Scientist: What is the target, and where does the binder sit?

Colleague: It is 50S ribosomal protein L7 from Lactobacillus. The binder, a nanobody, sits against a helix and its neighboring loops. All structures and binding effects here are computed, and none has been tested experimentally.

Scientist: The target sequence is: MHNRKKIINFLGLIQRAGKIVSGTDLVVSSIKTGKVKLVIIASDLSKATRQEIEALAQKKGLPIIDEFSELEISQAIGKTRKVLAVSDLGFSKAIQKKLNEGV

The starting nanobody, numbered sequentially rather than by an antibody scheme, is: QVQLVESGGGLVQAGGSLRLSCAASGISLSTSLMGWYRQAPGKERELVAGISPSGGSTYYADSVKGRFTISRDNAKNTVYLQMNSLKPEDTAVYYCAAVDLLRGSPEYWGQGTQVTVSS

Structure prediction before any mutation:
């Protein structure tokens, strides 16, 4: 059907595996310390916060996924969040593969 | 045309309760992820509660956990937010939002309902 539902469910799995950092401040600090492999930002994130995170991710060469709303991201991890970071390379690659397969 | 119409807002004293309703037309909520957002004066809009299409999964902002309960009645195509133990900081315009995960629909928003909590 749609990779959106599959990806949302997979983010829940990654959260339960302890490989998601969430919340703007904690994600920003995690990018700076080099533990992040993928950044996920809400499609409805404020312009200022989006620009800050995009600049940091670009500096570190990190991929960004921005096609999910805050409501969808929050459903995936079971708490209200606008920004996520995946700290595991394998999970990061798997998410990106699932996005490509939904085409 | 999709419409979300919020109702049930008003003025209430601190410690009181209100129940918000969000009635939908033009979209089936049985296949939609639903949420309540709020926006206080001078603040960015924040998500306070969300519920899965089936109602089996709910989540809340830390500021409202234990006080607010989101629920849905898919037969009435309506989502509710029960707000108990209201505080002045809960004062905001409350918006209902919907996303149909199966059809990839755009996010839909209501016009909002004012909740004012006096001390």
């Amino acid at each position: 059907m749609h990779n959106r539902k599959k990806i949302i469910n997979f983010l829940g799995l990654i959260q339960r595996a302890g490989k998601i950092v969430s919340g703007t401040d904690l994600v920003v600090s995690s990018i700076k310390t080099g533990k992040v492999k993928l950044v996920i930002i809400a499609s409805d994130l404020s312009k200022a916060t989006r620009q800050e995170i995009e600049a940091l991710a670009q500096k570190k060469g990190l991929p960004i996924i921005d096609e999910f709303s805050e409501l969808e991201i929050s459903q995936a991890i079971g708490k209200t969040r606008k920004v996520l970071a995946v700290s595991d390379l394998g999970f990061s690659k798997a998410i990106q593969k699932k996005l490509n397969e939904g085409v | 045309q999709v419409q979300l119409v919020e109702s049930g807002g008003g003025l209430v004293q601190a410690g009181g309760s209100l129940r918000l309703s969000c009635a939908a037309s033009g979209i089936s909520l049985s296949t939609s992820l639903m949420g309540w957002y709020r926006q206080a004066p001078g603040k960015e809009r924040e998500l306070v509660a969300g519920i899965s299409p089936s109602g089996g999964s709910t989540y809340y902002a830390d500021s409202v956990k234990g006080r607010f309960t989101i629920s849905r009645d898919n037969a009435k195509n309506t989502v509710y937010l029960q707000m108990n133990s209201l505080k002045p900081e809960d004062t905001a315009v409350y918006y209902c939002a919907a996303v149909d995960l199966l059809r990839g629909s755009p996010e839909y928003w209501g016009q909002g309902t004012q909740v004012t909590v006096s001390s």

What holds them together?

Colleague: Binder Leu33, Tyr37, Leu47 and Tyr59 gather around target Leu71, with both tyrosines hydrogen-bonding to its backbone. Binder Val99 meets target Glu72.

Scientist: If we make Ile51→Glu in the binder, do we lose affinity?

Colleague: No, predicted affinity is about the same, so the baseline stands. Either residue at this CDR2 position only grazes target Gln75.

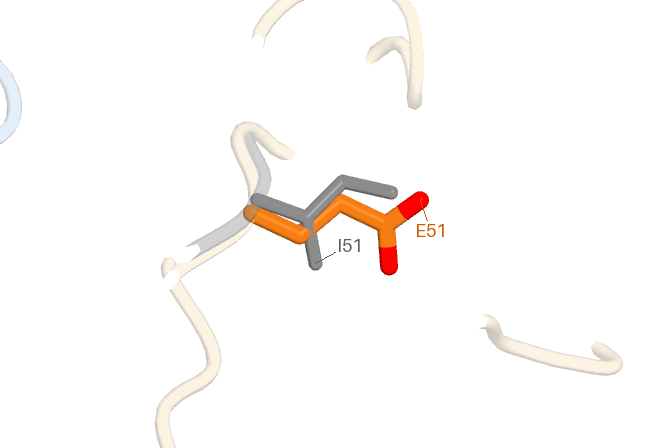
Ile51→Glu, with the old side chain gray and the new orange; target residues, blue in close-ups, are too distant to appear. Here and below, any dashes link polar atoms that lie close in one sampled model; only those that persist from model to model count as bonds in the text.

Scientist: Does Leu33→Trp/Tyr59→Thr bind less or more avidly than the baseline?

Colleague: Far less, by prediction, with no reliable placement. In CDR1, Leu33 lies against target Leu71, Glu72 and Gln75, while CDR2's Tyr59 covers target Ser74, Gln75, Gly78 and Lys79. Tryptophan may crowd the helix, or threonine may leave a gap.

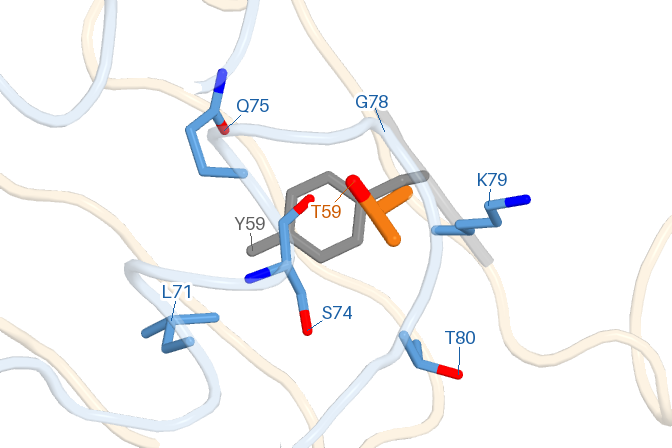
Tyr59→Thr, overlaid on the baseline pose, near target Leu71, Ser74 and Gln75.

Scientist: Would you keep Ser52→Leu/Ser57→Gln/Leu101→Tyr/Glu107→Phe or drop it?

Colleague: Drop it; modeled binding suffers greatly. The first three positions originally just brush the target, and Glu107 sits near the like charge of target Asp44. Without a trustworthy mutant structure, the cause is unclear.

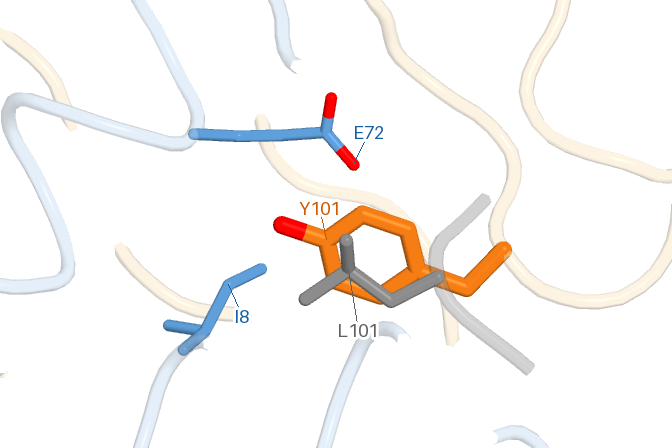
Leu101→Tyr, overlaid on the baseline pose, near target Ile8 and Glu72.

Scientist: Does Ser57→Tyr cost affinity?

Colleague: No, computed affinity holds about level, and the baseline stays. Serine scarcely reaches target Gln75, whereas tyrosine rests on it and hydrogen-bonds to the target's Gly78 backbone, without evident benefit.

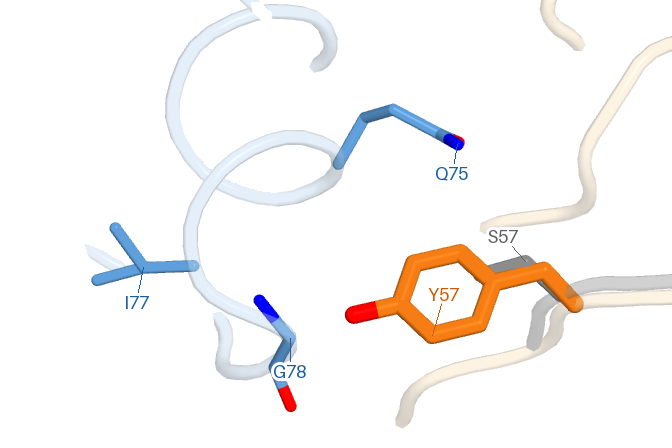
Ser57→Tyr beside target Gln75, Ile77 and Gly78.

Scientist: Is Leu33→Ile a weaker or stronger binder?

Colleague: Stronger, by prediction, and it becomes the baseline. Isoleucine keeps the packing against target Leu71 and Gln75 but loses that against Glu72. Branching nearer the backbone may fit this helix better, though the contacts alone don't explain the gain.

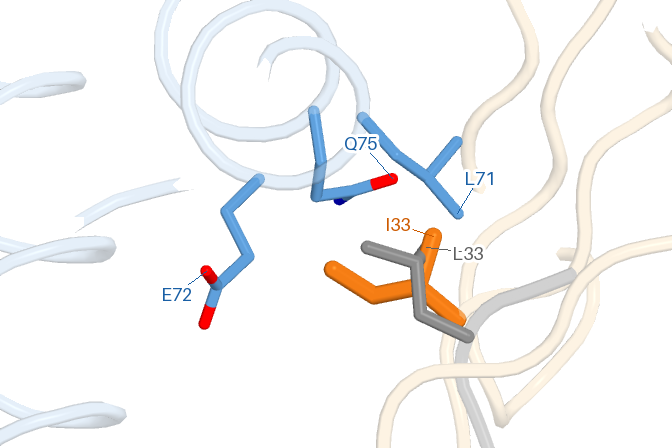
Leu33→Ile beside target Leu71, Glu72 and Gln75.

Scientist: Would you keep Ser52→Asn?

Colleague: Drop it; predicted binding suffers. Both residues only skim target Gln75. Binder Tyr59 gains a hydrogen bond to that residue's backbone, but binder Arg45 loses its salt bridge with target Asp44, which may contribute.

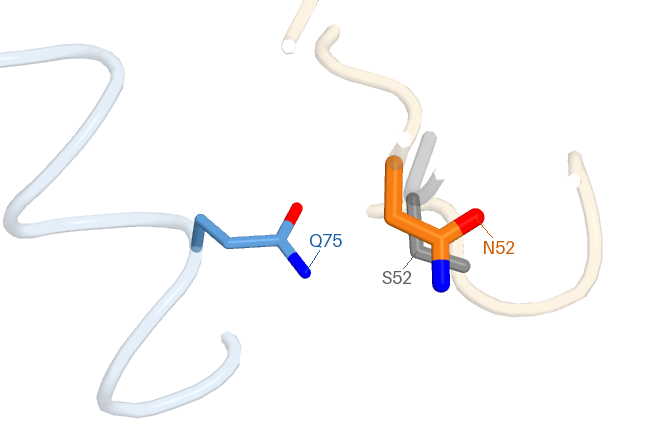
Ser52→Asn beside target Gln75.

Scientist: If we make Ile33→Tyr/Ala97→Leu/Gly104→Ser/Glu107→Val, do we lose affinity?

Colleague: Yes, computed affinity falls sharply, and the placement becomes uncertain. Ile33 contacts target Leu71 and Ala97 lies just beside it, so enlarging both might crowd it. No replacement can be blamed individually.

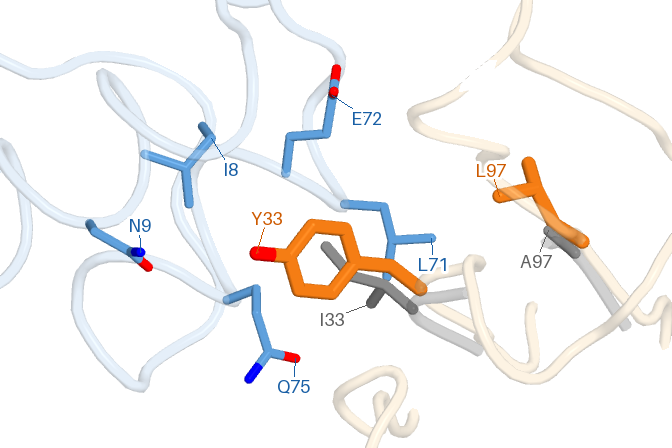
Ile33→Tyr/Ala97→Leu near target Ile8, Leu71 and Gln75.

Scientist: Does Tyr59→Met/Glu107→Arg bind less or more avidly?

Colleague: Far less in the prediction, which finds no dependable arrangement. Arginine should suit target Asp44 better than glutamate does, but methionine lacks the ring and hydroxyl that tyrosine offers the target. Their effects can't be separated.

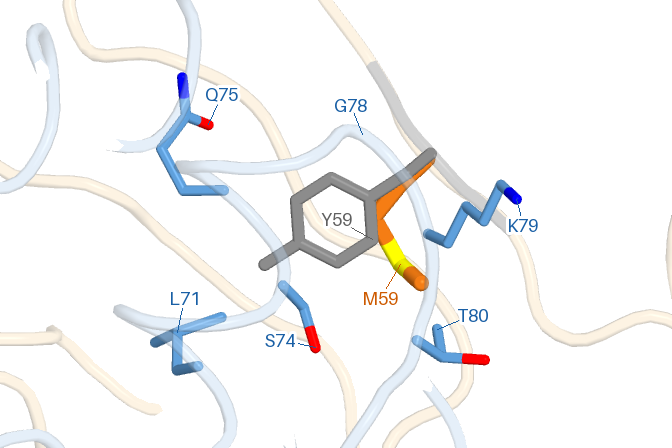
Tyr59→Met, overlaid on the baseline pose, near target Leu71, Gln75 and Thr80.

Scientist: Is Tyr59→Leu worth keeping?

Colleague: No, modeled binding suffers greatly. Leucine retains target Ser74, Gln75 and Gly78 but gives up Lys79, Thr80 and the hydrogen bond to Leu71. Binder Arg45 also loses its salt bridge. Hydrophobicity alone seems insufficient here.

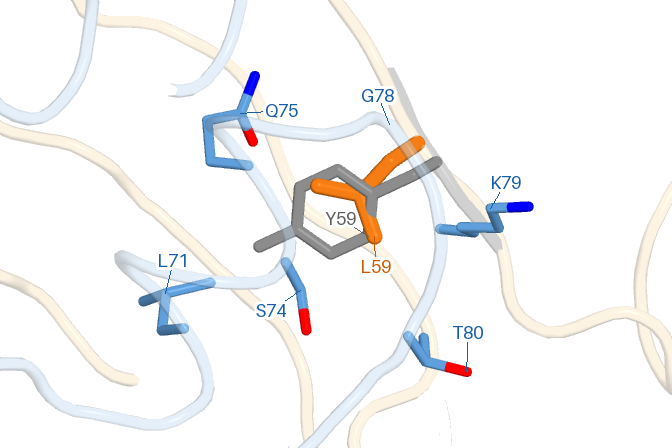
Tyr59→Leu beside target Leu71, Ser74, Gln75 and Gly78.

Scientist: Does Gly35→Ile lower affinity?

Colleague: Yes, predicted affinity drops steeply, with no convincing complex. This CDR1 glycine lies just within reach of target Leu71, and having no side chain probably leaves room for that leucine.

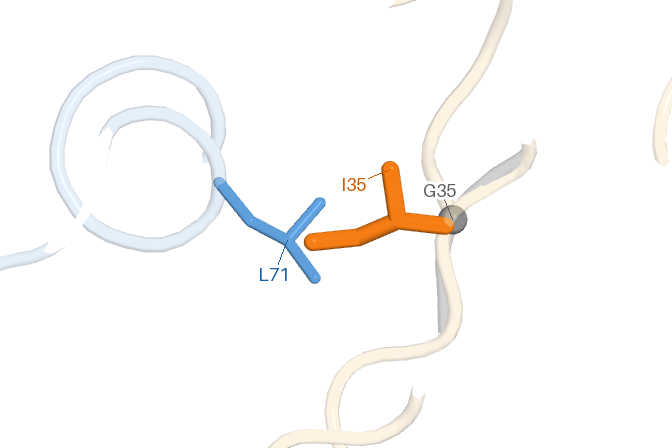
Gly35→Ile, overlaid on the baseline pose, near target Leu71.

Scientist: How avidly does Gly35→Lys/Ile51→His/Ser57→Ala/Arg103→Lys bind, compared with the baseline?

Colleague: Far less avidly, as modeled, and its placement is unresolved. All four original residues make only glancing contacts. A long, charged lysine beside target Leu71 is a plausible cause, though not an isolated one.

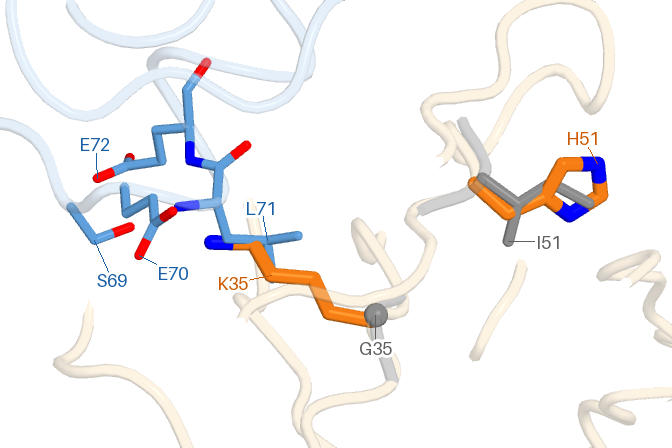
Gly35→Lys/Ile51→His, overlaid on the baseline pose, near target Ser69 through Glu72.

Scientist: Would you keep or drop Gly35→Asp/Tyr59→Met?

Colleague: Drop it; expected binding is far weaker, with no secure fit. Aspartate would put charge beside hydrophobic target Leu71, while methionine cannot supply tyrosine's hydrogen bond. Either could hurt.

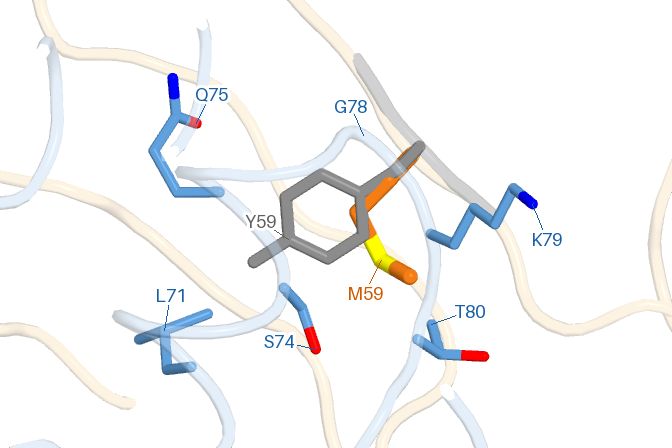
Tyr59→Met, overlaid on the baseline pose, near target Leu71, Ser74 and Gly78.

Scientist: With Ser52→His/Tyr59→Asn, do we lose affinity?

Colleague: Yes, computed affinity falls. Histidine rests against target Gln75, which serine hardly reaches, but Asn59 keeps only target Ser74 and Gly78 of tyrosine's partners. Binder Arg45's salt bridge goes too. The losses seem to outweigh the gain.

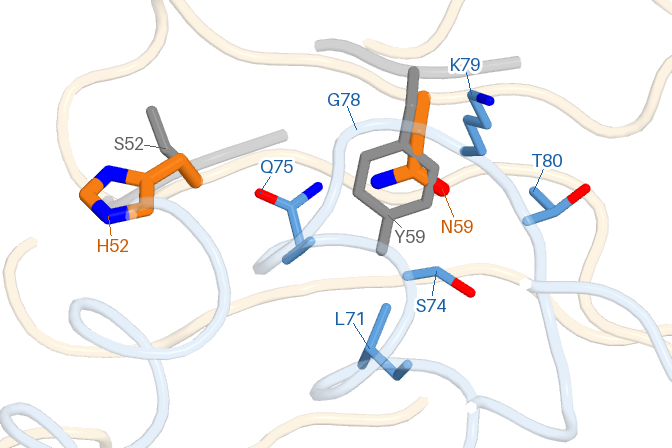
Ser52→His/Tyr59→Asn near target Ser74, Gln75 and Gly78.

Scientist: Does Tyr59→Ile/Glu107→Pro bind less or more avidly?

Colleague: More avidly, by prediction, making this mutant the baseline. In CDR3, proline preserves contact with target Ser69 and removes the negative charge near target Asp44. Isoleucine covers target Ser74, Gln75 and Gly78, although tyrosine's hydrogen bond and binder Arg45's salt bridge disappear. Leu59 has the same contacts and fares badly, so charge relief, proline's rigidity or isoleucine's shape may make the difference.

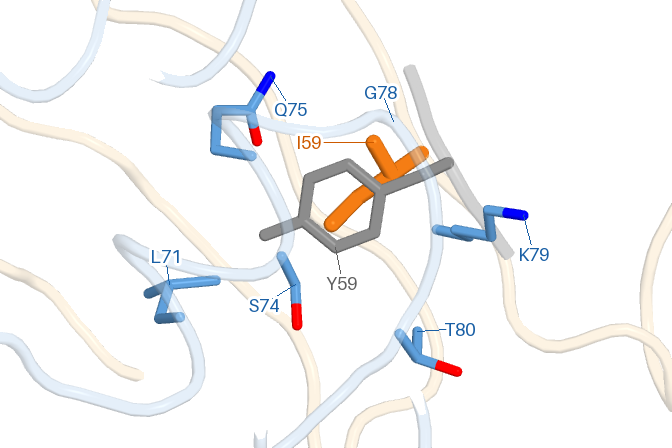
Tyr59→Ile beside target Leu71, Ser74, Gln75 and Gly78.

Scientist: Would you keep Ile33→Tyr/Ile51→Asn/Ser52→Asn/Gly104→Glu?

Colleague: Keep it as the new baseline; predicted binding improves. Tyr33 holds target Leu71 and Gln75 and reaches Ile8, giving up the Glu72 contact that Ile33 makes in the preceding baseline. Position 51 keeps its backbone hydrogen bond to target Gln75, and position 52 stays marginal.

Where Gly104 only grazes target Arg4, glutamate lies against target Met1 and Arg4 and hydrogen-bonds to the backbones of Asn3 and Arg4. A carboxylate may suit the exposed amides at the start of a helix. Binder Glu44 also gains contacts with target Leu45, Ser46 and Thr49. The credit belongs to the combination, especially since Asn52 alone and another Tyr33 mutant both fare poorly.

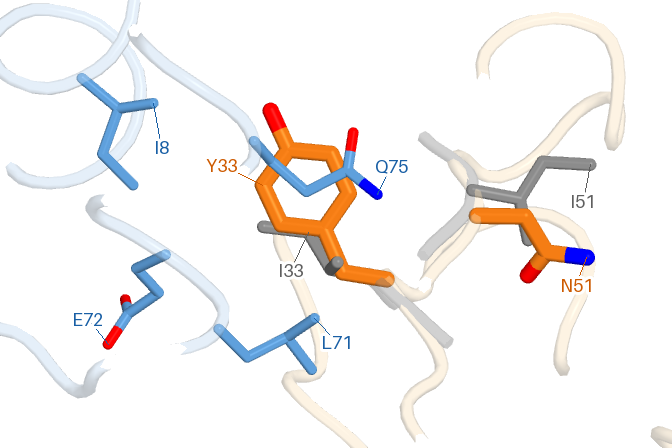
Ile33→Tyr/Ile51→Asn near target Ile8, Leu71, Glu72 and Gln75.

Scientist: If we make Ser57→Asn, do we lose affinity?

Colleague: No, modeled affinity is roughly unchanged, and the baseline stays. Asparagine turns serine's faint contact with target Gln75 into hydrogen bonds to its backbone and side chain, which may merely replace bonds to water.

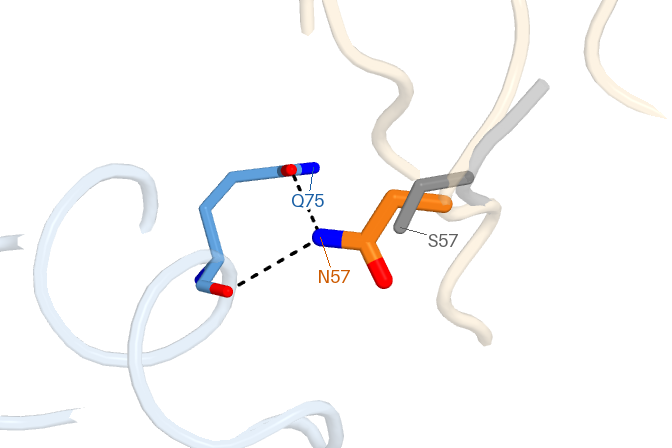
Ser57→Asn beside target Gln75.

Scientist: Which design is best overall?

Colleague: The one carrying Leu33→Tyr/Ile51→Asn/Ser52→Asn/Tyr59→Ile/Gly104→Glu/Glu107→Pro. It is predicted to bind far better than the start, with a confidently modeled interface.

Its sequence is: QVQLVESGGGLVQAGGSLRLSCAASGISLSTSYMGWYRQAPGKERELVAGNNPSGGSTIYADSVKGRFTISRDNAKNTVYLQMNSLKPEDTAVYYCAAVDLLRESPPYWGQGTQVTVSS

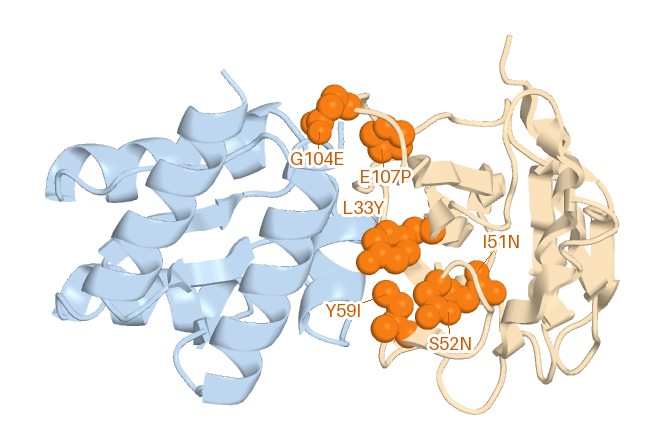
The final complex, with the target pale blue, the binder pale orange and side chains that differ from the start as orange spheres.

Scientist: What does this target want from a binder?

Colleague: The predictions favor aromatic and hydrophobic packing around target Leu71 from binder Tyr33, Tyr37 and Leu47, with Gly35 apparently leaving room. Binder Ile59 covers target Ser74, Gln75 and Gly78, and Val99 meets target Glu72. Around that core, they favor hydrogen bonds from binder Glu104 to the target's N-terminal backbone and from binder Glu44 to target Ser46 and Thr49, plus an uncharged Pro107 against target Ser69. The support for Tyr33, Ile59, Glu104 and Pro107 comes only from combinations.

They argue against adding a side chain at binder position 35, treating hydrophobic residues at 59 as interchangeable, or expecting extra contacts at 57 to strengthen binding.